# A nanobody against a putative pterin-4-alpha-carbinolamine dehydratase

A glutamate projects from a helix of the putative pterin-4-alpha-carbinolamine dehydratase of *Neptunomonas*, and all three CDR loops of the starting nanobody meet it. Every structure and outcome described here comes from computational prediction, and none has been measured experimentally.

Target sequence: MSLEQKTCEACRADAPRVEGDALLHYLEQVSQWTLIDESTEAKISRVYTFADFATAWSFVDKVAALAEAEDHHPKLILEWGKVEVCWWTHKITGLHQNDFICAAKTDRIFAQSTDTES

Starting nanobody: QVQLVESGGGSVQAGGSLRLSCAASGVTISTYSMGWFRQAPGKQREFVAAILSKSRGIYYADSVKGRFTITRDNAKNTMYLQMDSLKPEDTAVYYCNAYESIDDYTGESYWGQGTQVTVSS

Backbone model:
């Protein structure tokens, strides 16, 4: 089952962070995402580009709907023609499997918006 | 039969440079995601840098960005870590890792034995 097909699960405060070779395992599946702040609070981030503000805003709405459905919420930065999406898990001060699940689903939302395109 | 052998470690003063090598045998590294990890005494092993298979990306820990460079030489079946502007905080045993996904849940992971890097002030 690919990441985009999985559902986020409740994260306990003592859940282990995604570290070591597990990090390589998940990064391979979301390879367009960058890793940031990993010495303090590790996050993954991707910048998506769009034709205008309205199209970027539509994408943000879909990612927000994903966040509500998964009960796991990202940082979103919306600019003209550009959205930055950042996933991490506050409860464990770092990365959880859920962050990679949501990143893969975010990529899917973007791919579907460009395929059906207008 | 897979073996990863790190080399290039040693002692250097702060501000100096070292180049680590991870020579692989029993695998063709071009099909693997490769990583560097380090462990200082009394601390947990931490991520340093990775270069993913199929040109899927290069990653660095925040503490080493702009100072370290990971590269891969497929002809020599060797991964490198160029470490510049070294700091005492970089003192650790450095391990290389080769990772290959089998499916969405599982993969094969191989580790080297480590090479010591010591940075004195």
């Amino acid at each position: 089952m690919s990441l985009e097909q999985k559902t986020c699960e409740a994260c306990r405060a003592d859940a282990p962070r995604v570290e070591g070779d597990a990090l390589l395992h998940y990064l391979e599946q979301v390879s367009q995402w960058t890793l940031i702040d990993e010495s303090t609070e590790a996050k993954i981030s991707r910048v998506y580009t769009f034709a205008d503000f309205a199209t970027a805003w539509s994408f943000v709405d879909k990612v927000a709907a994903l966040a509500e459905a998964e009960d796991h919420h990202p940082k979103l930065i919306l600019e003209w023609g550009k959205v930055e999406v950042c996933w991490w898990t506050h409860k464990i001060t770092g990365l959880h499997q859920n962050d990679f699940i949501c990143a893969a689903k975010t990529d899917r939302i973007f791919a579907q918006s460009t395929d059906t395109e207008s | 039969q897979v073996q990863l052998v790190e080399s290039g470690g040693g002692s250097v003063q702060a501000g100096g440079s070292l180049r680590l090598s991870c020579a692989a045998s029993g695998v063709t590294i071009s099909t693997y995601s490769m990583g560097w990890f380090r462990q200082a005494p009394g601390k947990q092993r931490e991520f340093v840098a990775a270069i993913l298979s199929k040109s899927r990306g290069i990653y660095y820990a925040d503490s080493v960005k702009g100072r370290f460079t990971i590269t891969r030489d497929n002809a020599k079946n060797t991964m490198y870590l160029q470490m510049d502007s070294l700091k005492p905080e970089d003192t650790a045993v450095y391990y290389c890792n080769a990772y290959e996904s089998i499916d969405d849940y599982t993969g094969e992971s191989y580790w080297g034995q480590g090479t010591q890097v010591t940075v004195s002030s």

Numbering is sequential along each chain, with no antibody scheme. The glutamate is target Glu28, which shares its helix with Asp21, Leu24, His25 and Leu27. The binder's CDR3 also reaches the target's N-terminus, while its framework meets the strand from target Leu35 to Glu38. Each trial makes substitutions in the best binder so far, called the template.

## Trial 1

Methionine 34 to asparagine in CDR1 is paired with tyrosine 105 to serine in CDR3. The methionine grazes target Leu24, and the tyrosine rests against target Lys6.

Predicted binding is improved, and the variant becomes the template. Asn34 has no stable partner, and Ser105 only brushes the target. Binder Asp104 gains a backbone hydrogen bond to target Gln29, while binder Arg56 releases target Glu28. These contacts do not readily explain the gain.

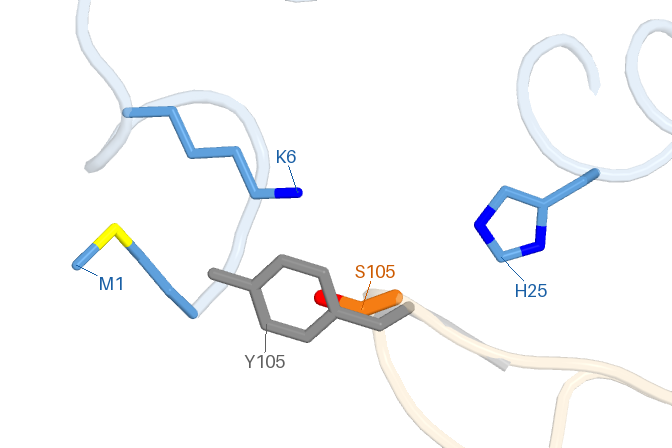
Tyrosine 105 (gray) to serine (orange), with target Met1, Lys6 and His25 in blue. In every panel, a dashed line is a polar contact in that particular model; the text goes by what most predictions agree on, which may be fewer bonds.

## Trial 2

The substitutions are serine 33 to tyrosine and aspartate 104 to isoleucine. The serine hydrogen-bonds to target Glu28, and the aspartate to target Ser2, His25 and Gln29.

The pair is predicted to be strongly deleterious, and no reliable complex emerges. A ring may crowd the glutamate, and isoleucine cannot make side-chain hydrogen bonds.

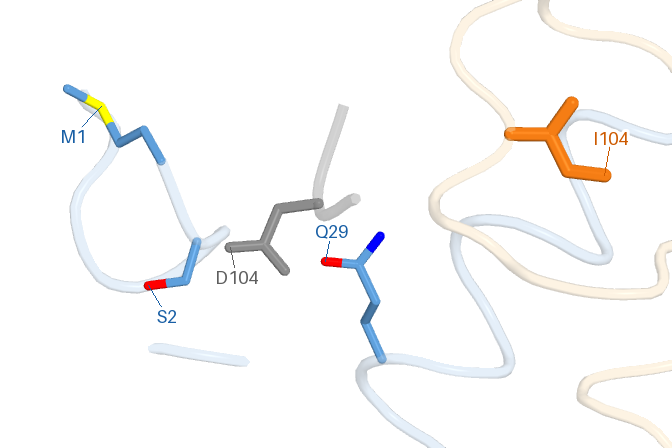
Aspartate 104 to isoleucine, overlaid on the template's pose near target Met1, Ser2 and Gln29.

## Trial 3

Tyrosine 99 to glycine accompanies aspartate 103 to leucine. The tyrosine lies across target Asp21, Leu24 and His25 and hydrogen-bonds to the histidine, which the aspartate only skims.

The variant comes out far behind in the prediction, and its placement is uncertain. Removing a broad aromatic contact with the helix is the likelier cause.

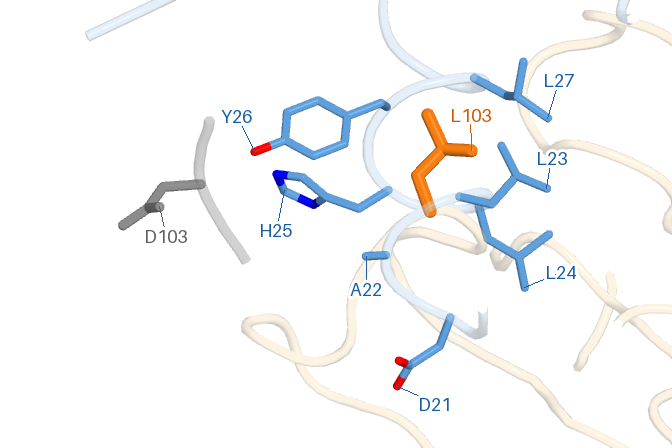
Aspartate 103 to leucine, overlaid on the template's pose beside target Asp21 through Leu27.

## Trial 4

Asparagine 34 to methionine, a reversion, comes with threonine 106 to glycine. The asparagine has no lasting contact, and the threonine lightly touches target His25.

The pair is predicted to be neutral, so the template stays. Met34 grazes target Leu24 and Gly106 grazes His25, suggesting that both sit at the margin of the interface.

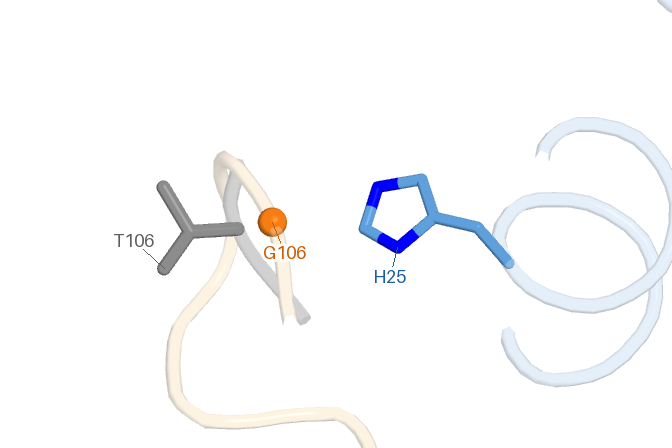
Threonine 106 to glycine beside target His25.

## Trial 5

This trial changes leucine 52 to tyrosine and serine 109 to asparagine. The CDR2 leucine sits against target Leu27 and Glu28, and the CDR3 serine hydrogen-bonds to target Asp21.

Predicted binding is sharply reduced, with no dependable arrangement of the chains. Both replacements are larger, and either might fit poorly against the helix.

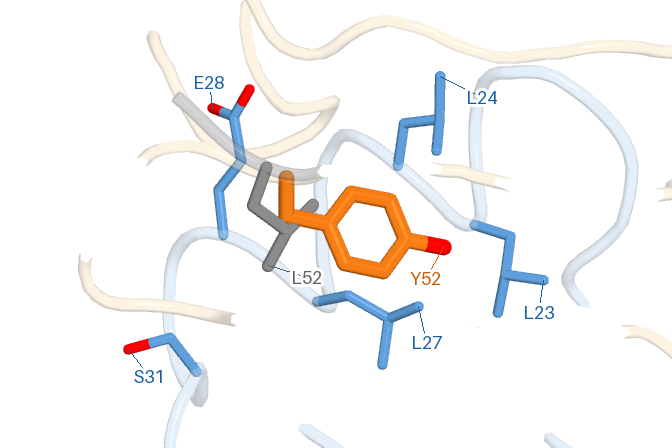
Leucine 52 to tyrosine, overlaid on the template's pose near target Leu24, Leu27 and Glu28.

## Trial 6

Arginine 56 to glycine in CDR2 is combined with serine 105 to tyrosine. The arginine now has no steady partner, and the serine brushes target Met1, Lys6 and His25.

The pair is expected to enhance affinity and is carried forward. The restored Tyr105, originally on Lys6, now covers target Asp21, Ala22 and His25 and hydrogen-bonds to each. Binder Ser53 gains hydrogen bonds to target Glu28 as binder Ser101 loses its own. Glycine may let CDR2 settle around the glutamate, though its effect cannot be separated from the tyrosine's.

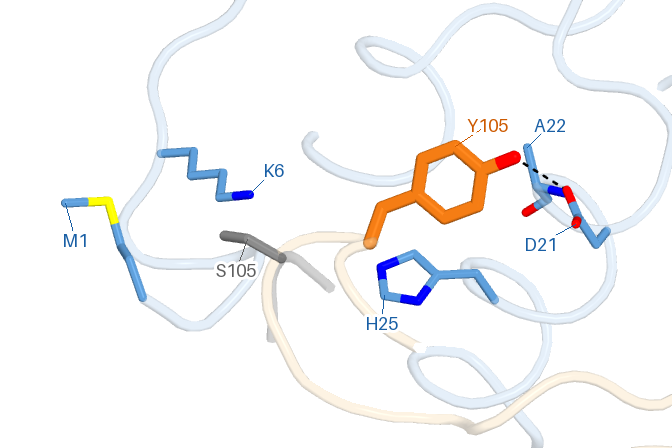
Serine 105 to tyrosine, with target Lys6, Asp21, Ala22 and His25.

## Trial 7

Leucine 52 to phenylalanine joins aspartate 103 to phenylalanine. The leucine now contacts target Leu24, Leu27 and Glu28, while the aspartate skims target His25.

Together they are predicted to destabilize the complex severely, leaving no trustworthy pose. Phenylalanine keeps position 52 hydrophobic, so shape may matter there, although the ring at 103 could also be responsible.

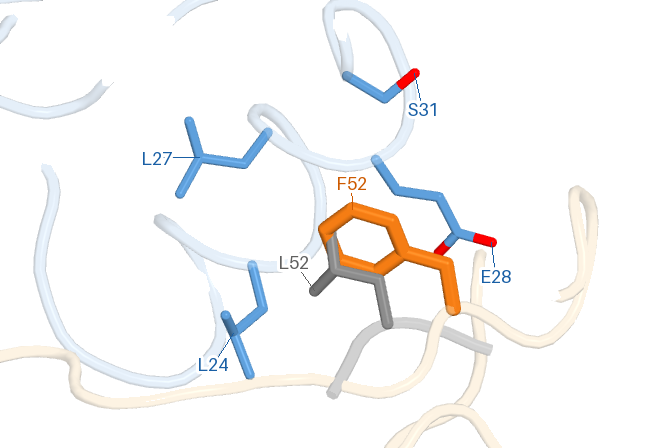
Leucine 52 to phenylalanine among target Leu24, Leu27, Glu28 and Ser31.

## Trial 8

CDR2 takes leucine 52 to alanine and serine 55 to isoleucine. The leucine spans target Leu24, Leu27 and Glu28, and the serine bonds to Glu28 through both backbone and hydroxyl.

The variant falls far behind the template in the prediction. Ala52 no longer reaches Leu24, and binder Ser53, Lys54 and Ile55 all lack the template's hydrogen bonds to Glu28. Losing this cradle of donors around the carboxylate probably accounts for much of the cost.

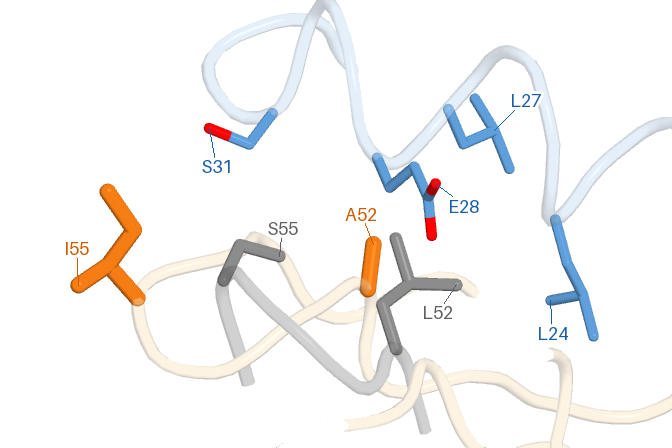
Leucine 52 to alanine and serine 55 to isoleucine, with target Leu24, Leu27 and Glu28.

## Trial 9

Tyrosine 99 to glutamate is tried with serine 109 to threonine. Both original residues contact target Asp21, and the tyrosine also covers Leu24 and His25.

These substitutions are expected to reduce affinity greatly, and the binding mode is unresolved. A carboxylate near Asp21 may be repelled, besides replacing the ring's packing surface.

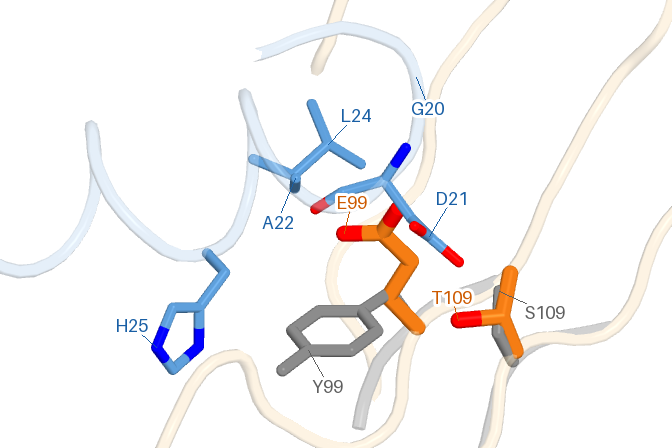
Tyrosine 99 to glutamate and serine 109 to threonine, overlaid on the template's pose near target Asp21, Leu24 and His25.

## Trial 10

Serine 33 to leucine accompanies tyrosine 105 to asparagine. The serine touches target Leu24 and hydrogen-bonds to Glu28, while the tyrosine engages target Asp21, Ala22 and His25.

Predicted binding is greatly reduced. Leu33 lies against Leu24 and Glu28 without the hydrogen bond, and Asn105 bonds instead to target Lys6 and Gln97. These new polar contacts apparently cannot replace those lost on the helix.

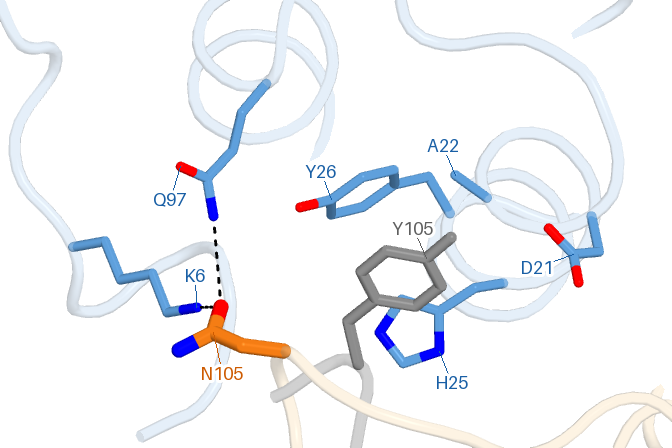
Tyrosine 105 to asparagine, with target Lys6, Asp21, Ala22, His25 and Gln97.

## Trial 11

The substitutions are tyrosine 99 to leucine and aspartate 104 to arginine. The tyrosine covers target Asp21, Leu24 and His25. The aspartate bonds to the backbone of target Met1 and forms a salt bridge with Lys6.

The pair is predicted to be deleterious. Leu99 keeps the packing but not the hydrogen bond to His25, and Arg104 merely brushes Met1, with the salt bridge gone. Retained packing may explain why the loss is smaller than in the trials with glycine or glutamate at 99.

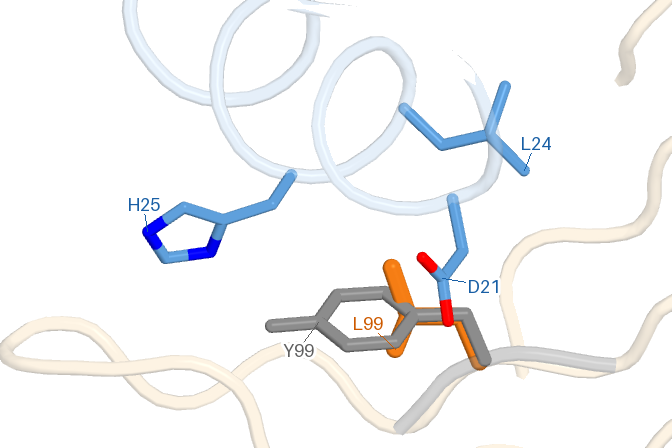
Tyrosine 99 to leucine against target Asp21, Leu24 and His25.

## Trial 12

Asparagine 34 to isoleucine is paired with alanine 50 to valine. The asparagine now grazes target Leu24, and the alanine rests on it.

The variant comes out far behind in the prediction. Val50 still meets Leu24, Ile34 has no stable contact, and binder Tyr105 loses its backbone bond to target His25. Such small shifts leave the size of the loss unexplained.

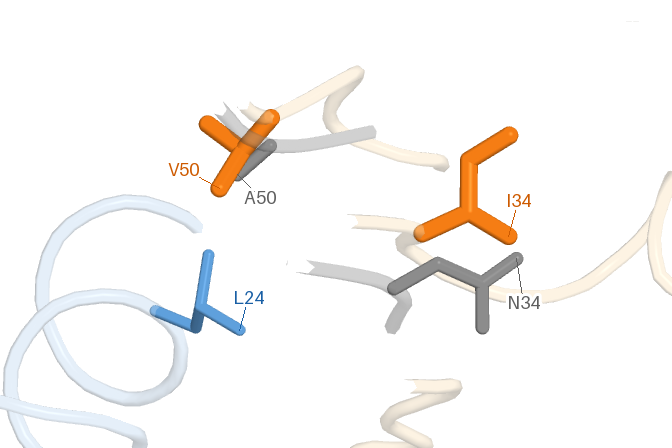
Alanine 50 to valine and asparagine 34 to isoleucine near target Leu24.

## Trial 13

CDR3 takes isoleucine 102 to leucine and aspartate 103 to glutamate. The isoleucine's backbone hydrogen-bonds to target His25, which the aspartate scarcely reaches.

The pair is predicted to be beneficial and enters the template. The Leu102 backbone bonds to target Gln29, while Glu103 lies against target Met1 and Ser2 and hydrogen-bonds to their backbone. Glutamate's extra methylene plausibly supplies the reach, though leucine may help reposition the loop.

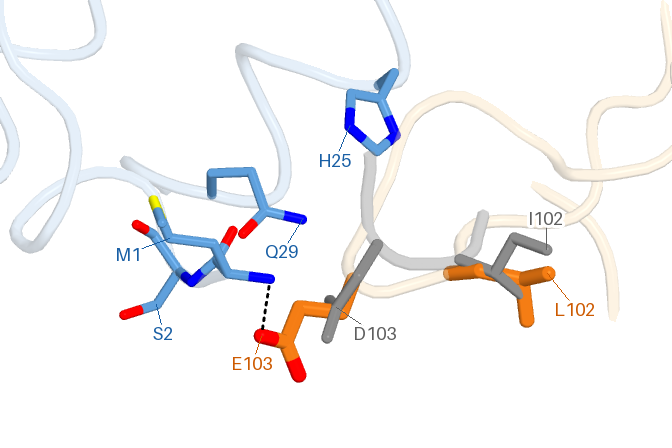
Isoleucine 102 to leucine and aspartate 103 to glutamate, with target Met1, Ser2, His25 and Gln29.

## Trial 14

Tyrosine 105 to arginine comes with serine 109 to asparagine. Both original residues hydrogen-bond to target Asp21, and the tyrosine also engages Ala22 and His25.

The changes are predicted to destabilize the complex greatly, and no reliable pose results. Arginine could in principle pair with Asp21, but may be a poor substitute for a ring lying on the helix.

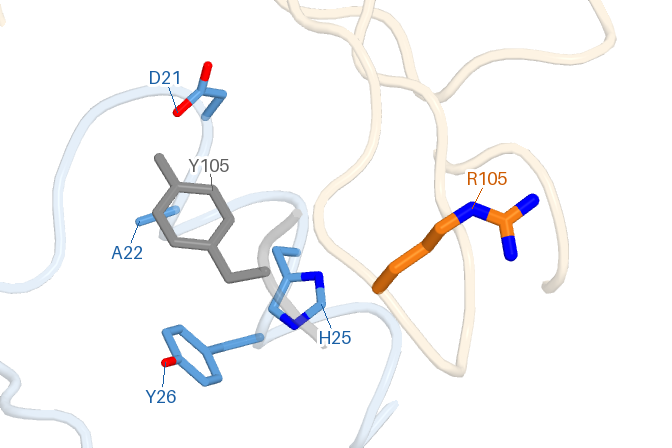
Tyrosine 105 to arginine, overlaid on the template's pose near target Asp21, Ala22 and His25.

## Trial 15

This trial changes alanine 50 to tryptophan and asparagine 97 to arginine. Both original residues lightly touch target Leu24, and the asparagine also brushes Asp21.

Predicted binding is much reduced, and the nanobody's position is uncertain. There is probably too little room here for one or both bulky side chains.

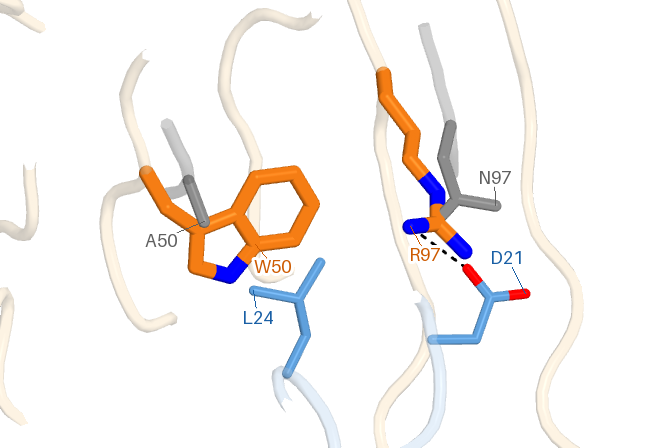
Alanine 50 to tryptophan and asparagine 97 to arginine, with target Asp21 and Leu24.

## Trial 16

Glutamate 103 to asparagine joins serine 109 to asparagine. The glutamate holds target Met1 and Ser2, and the serine hydrogen-bonds to target Asp21.

The pair is expected to reduce affinity sharply. Asn103 leaves the N-terminus, while Asn109 keeps the bond to Asp21. Binder Tyr99 loses target Leu24, and binder Tyr105 its backbone bond to target His25. Either the lost N-terminal contact or disturbance of these tyrosines could be responsible.

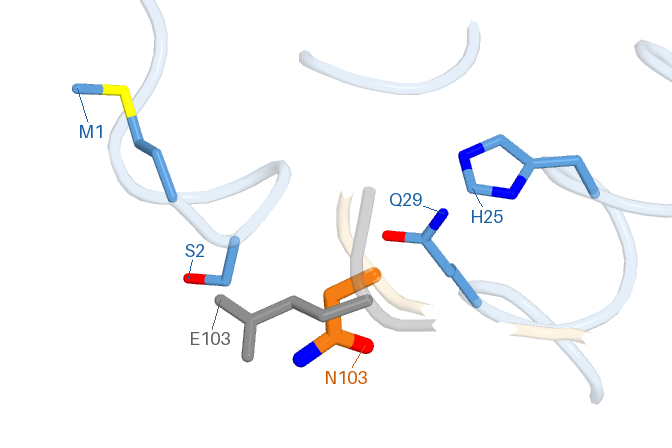
Glutamate 103 to asparagine, with target Met1, Ser2, His25 and Gln29.

## What this target wants

The best design comes from trial 13 and is predicted to bind far better than the start. It carries methionine 34 to asparagine, arginine 56 to glycine, isoleucine 102 to leucine and aspartate 103 to glutamate.

Final nanobody: QVQLVESGGGSVQAGGSLRLSCAASGVTISTYSNGWFRQAPGKQREFVAAILSKSGGIYYADSVKGRFTITRDNAKNTMYLQMDSLKPEDTAVYYCNAYESLEDYTGESYWGQGTQVTVSS

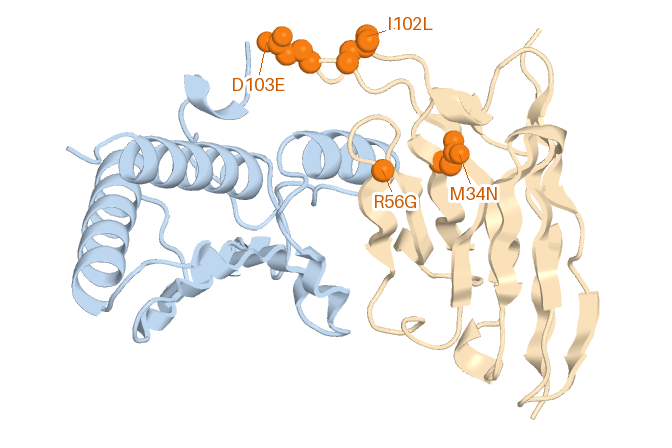
The final complex, with the target pale blue, the binder pale orange and side chains that differ from the start as orange spheres.

The predictions favor small hydrogen-bond donors around target Glu28: binder Ser33, Ser53 and Ser55, together with the CDR2 backbone. They favor leucine at binder position 52 against target Leu24 and Leu27, tyrosines at 99 and 105 around target His25, and serine at 109 beside target Asp21. Acidic residues at binder positions 103 and 104 suit the target's N-terminus. Binder Phe37, Phe47, Tyr59, Asp62 and Trp111 complete the modelled interface but remain untested.

The predictions disfavor variants with added bulk at binder positions 33, 50 or 109, a ring or alanine at 52, isoleucine at 55 or 104, or replacement of either tyrosine once it lies on the helix. Because the substitutions all come in pairs, each single-position preference remains an inference.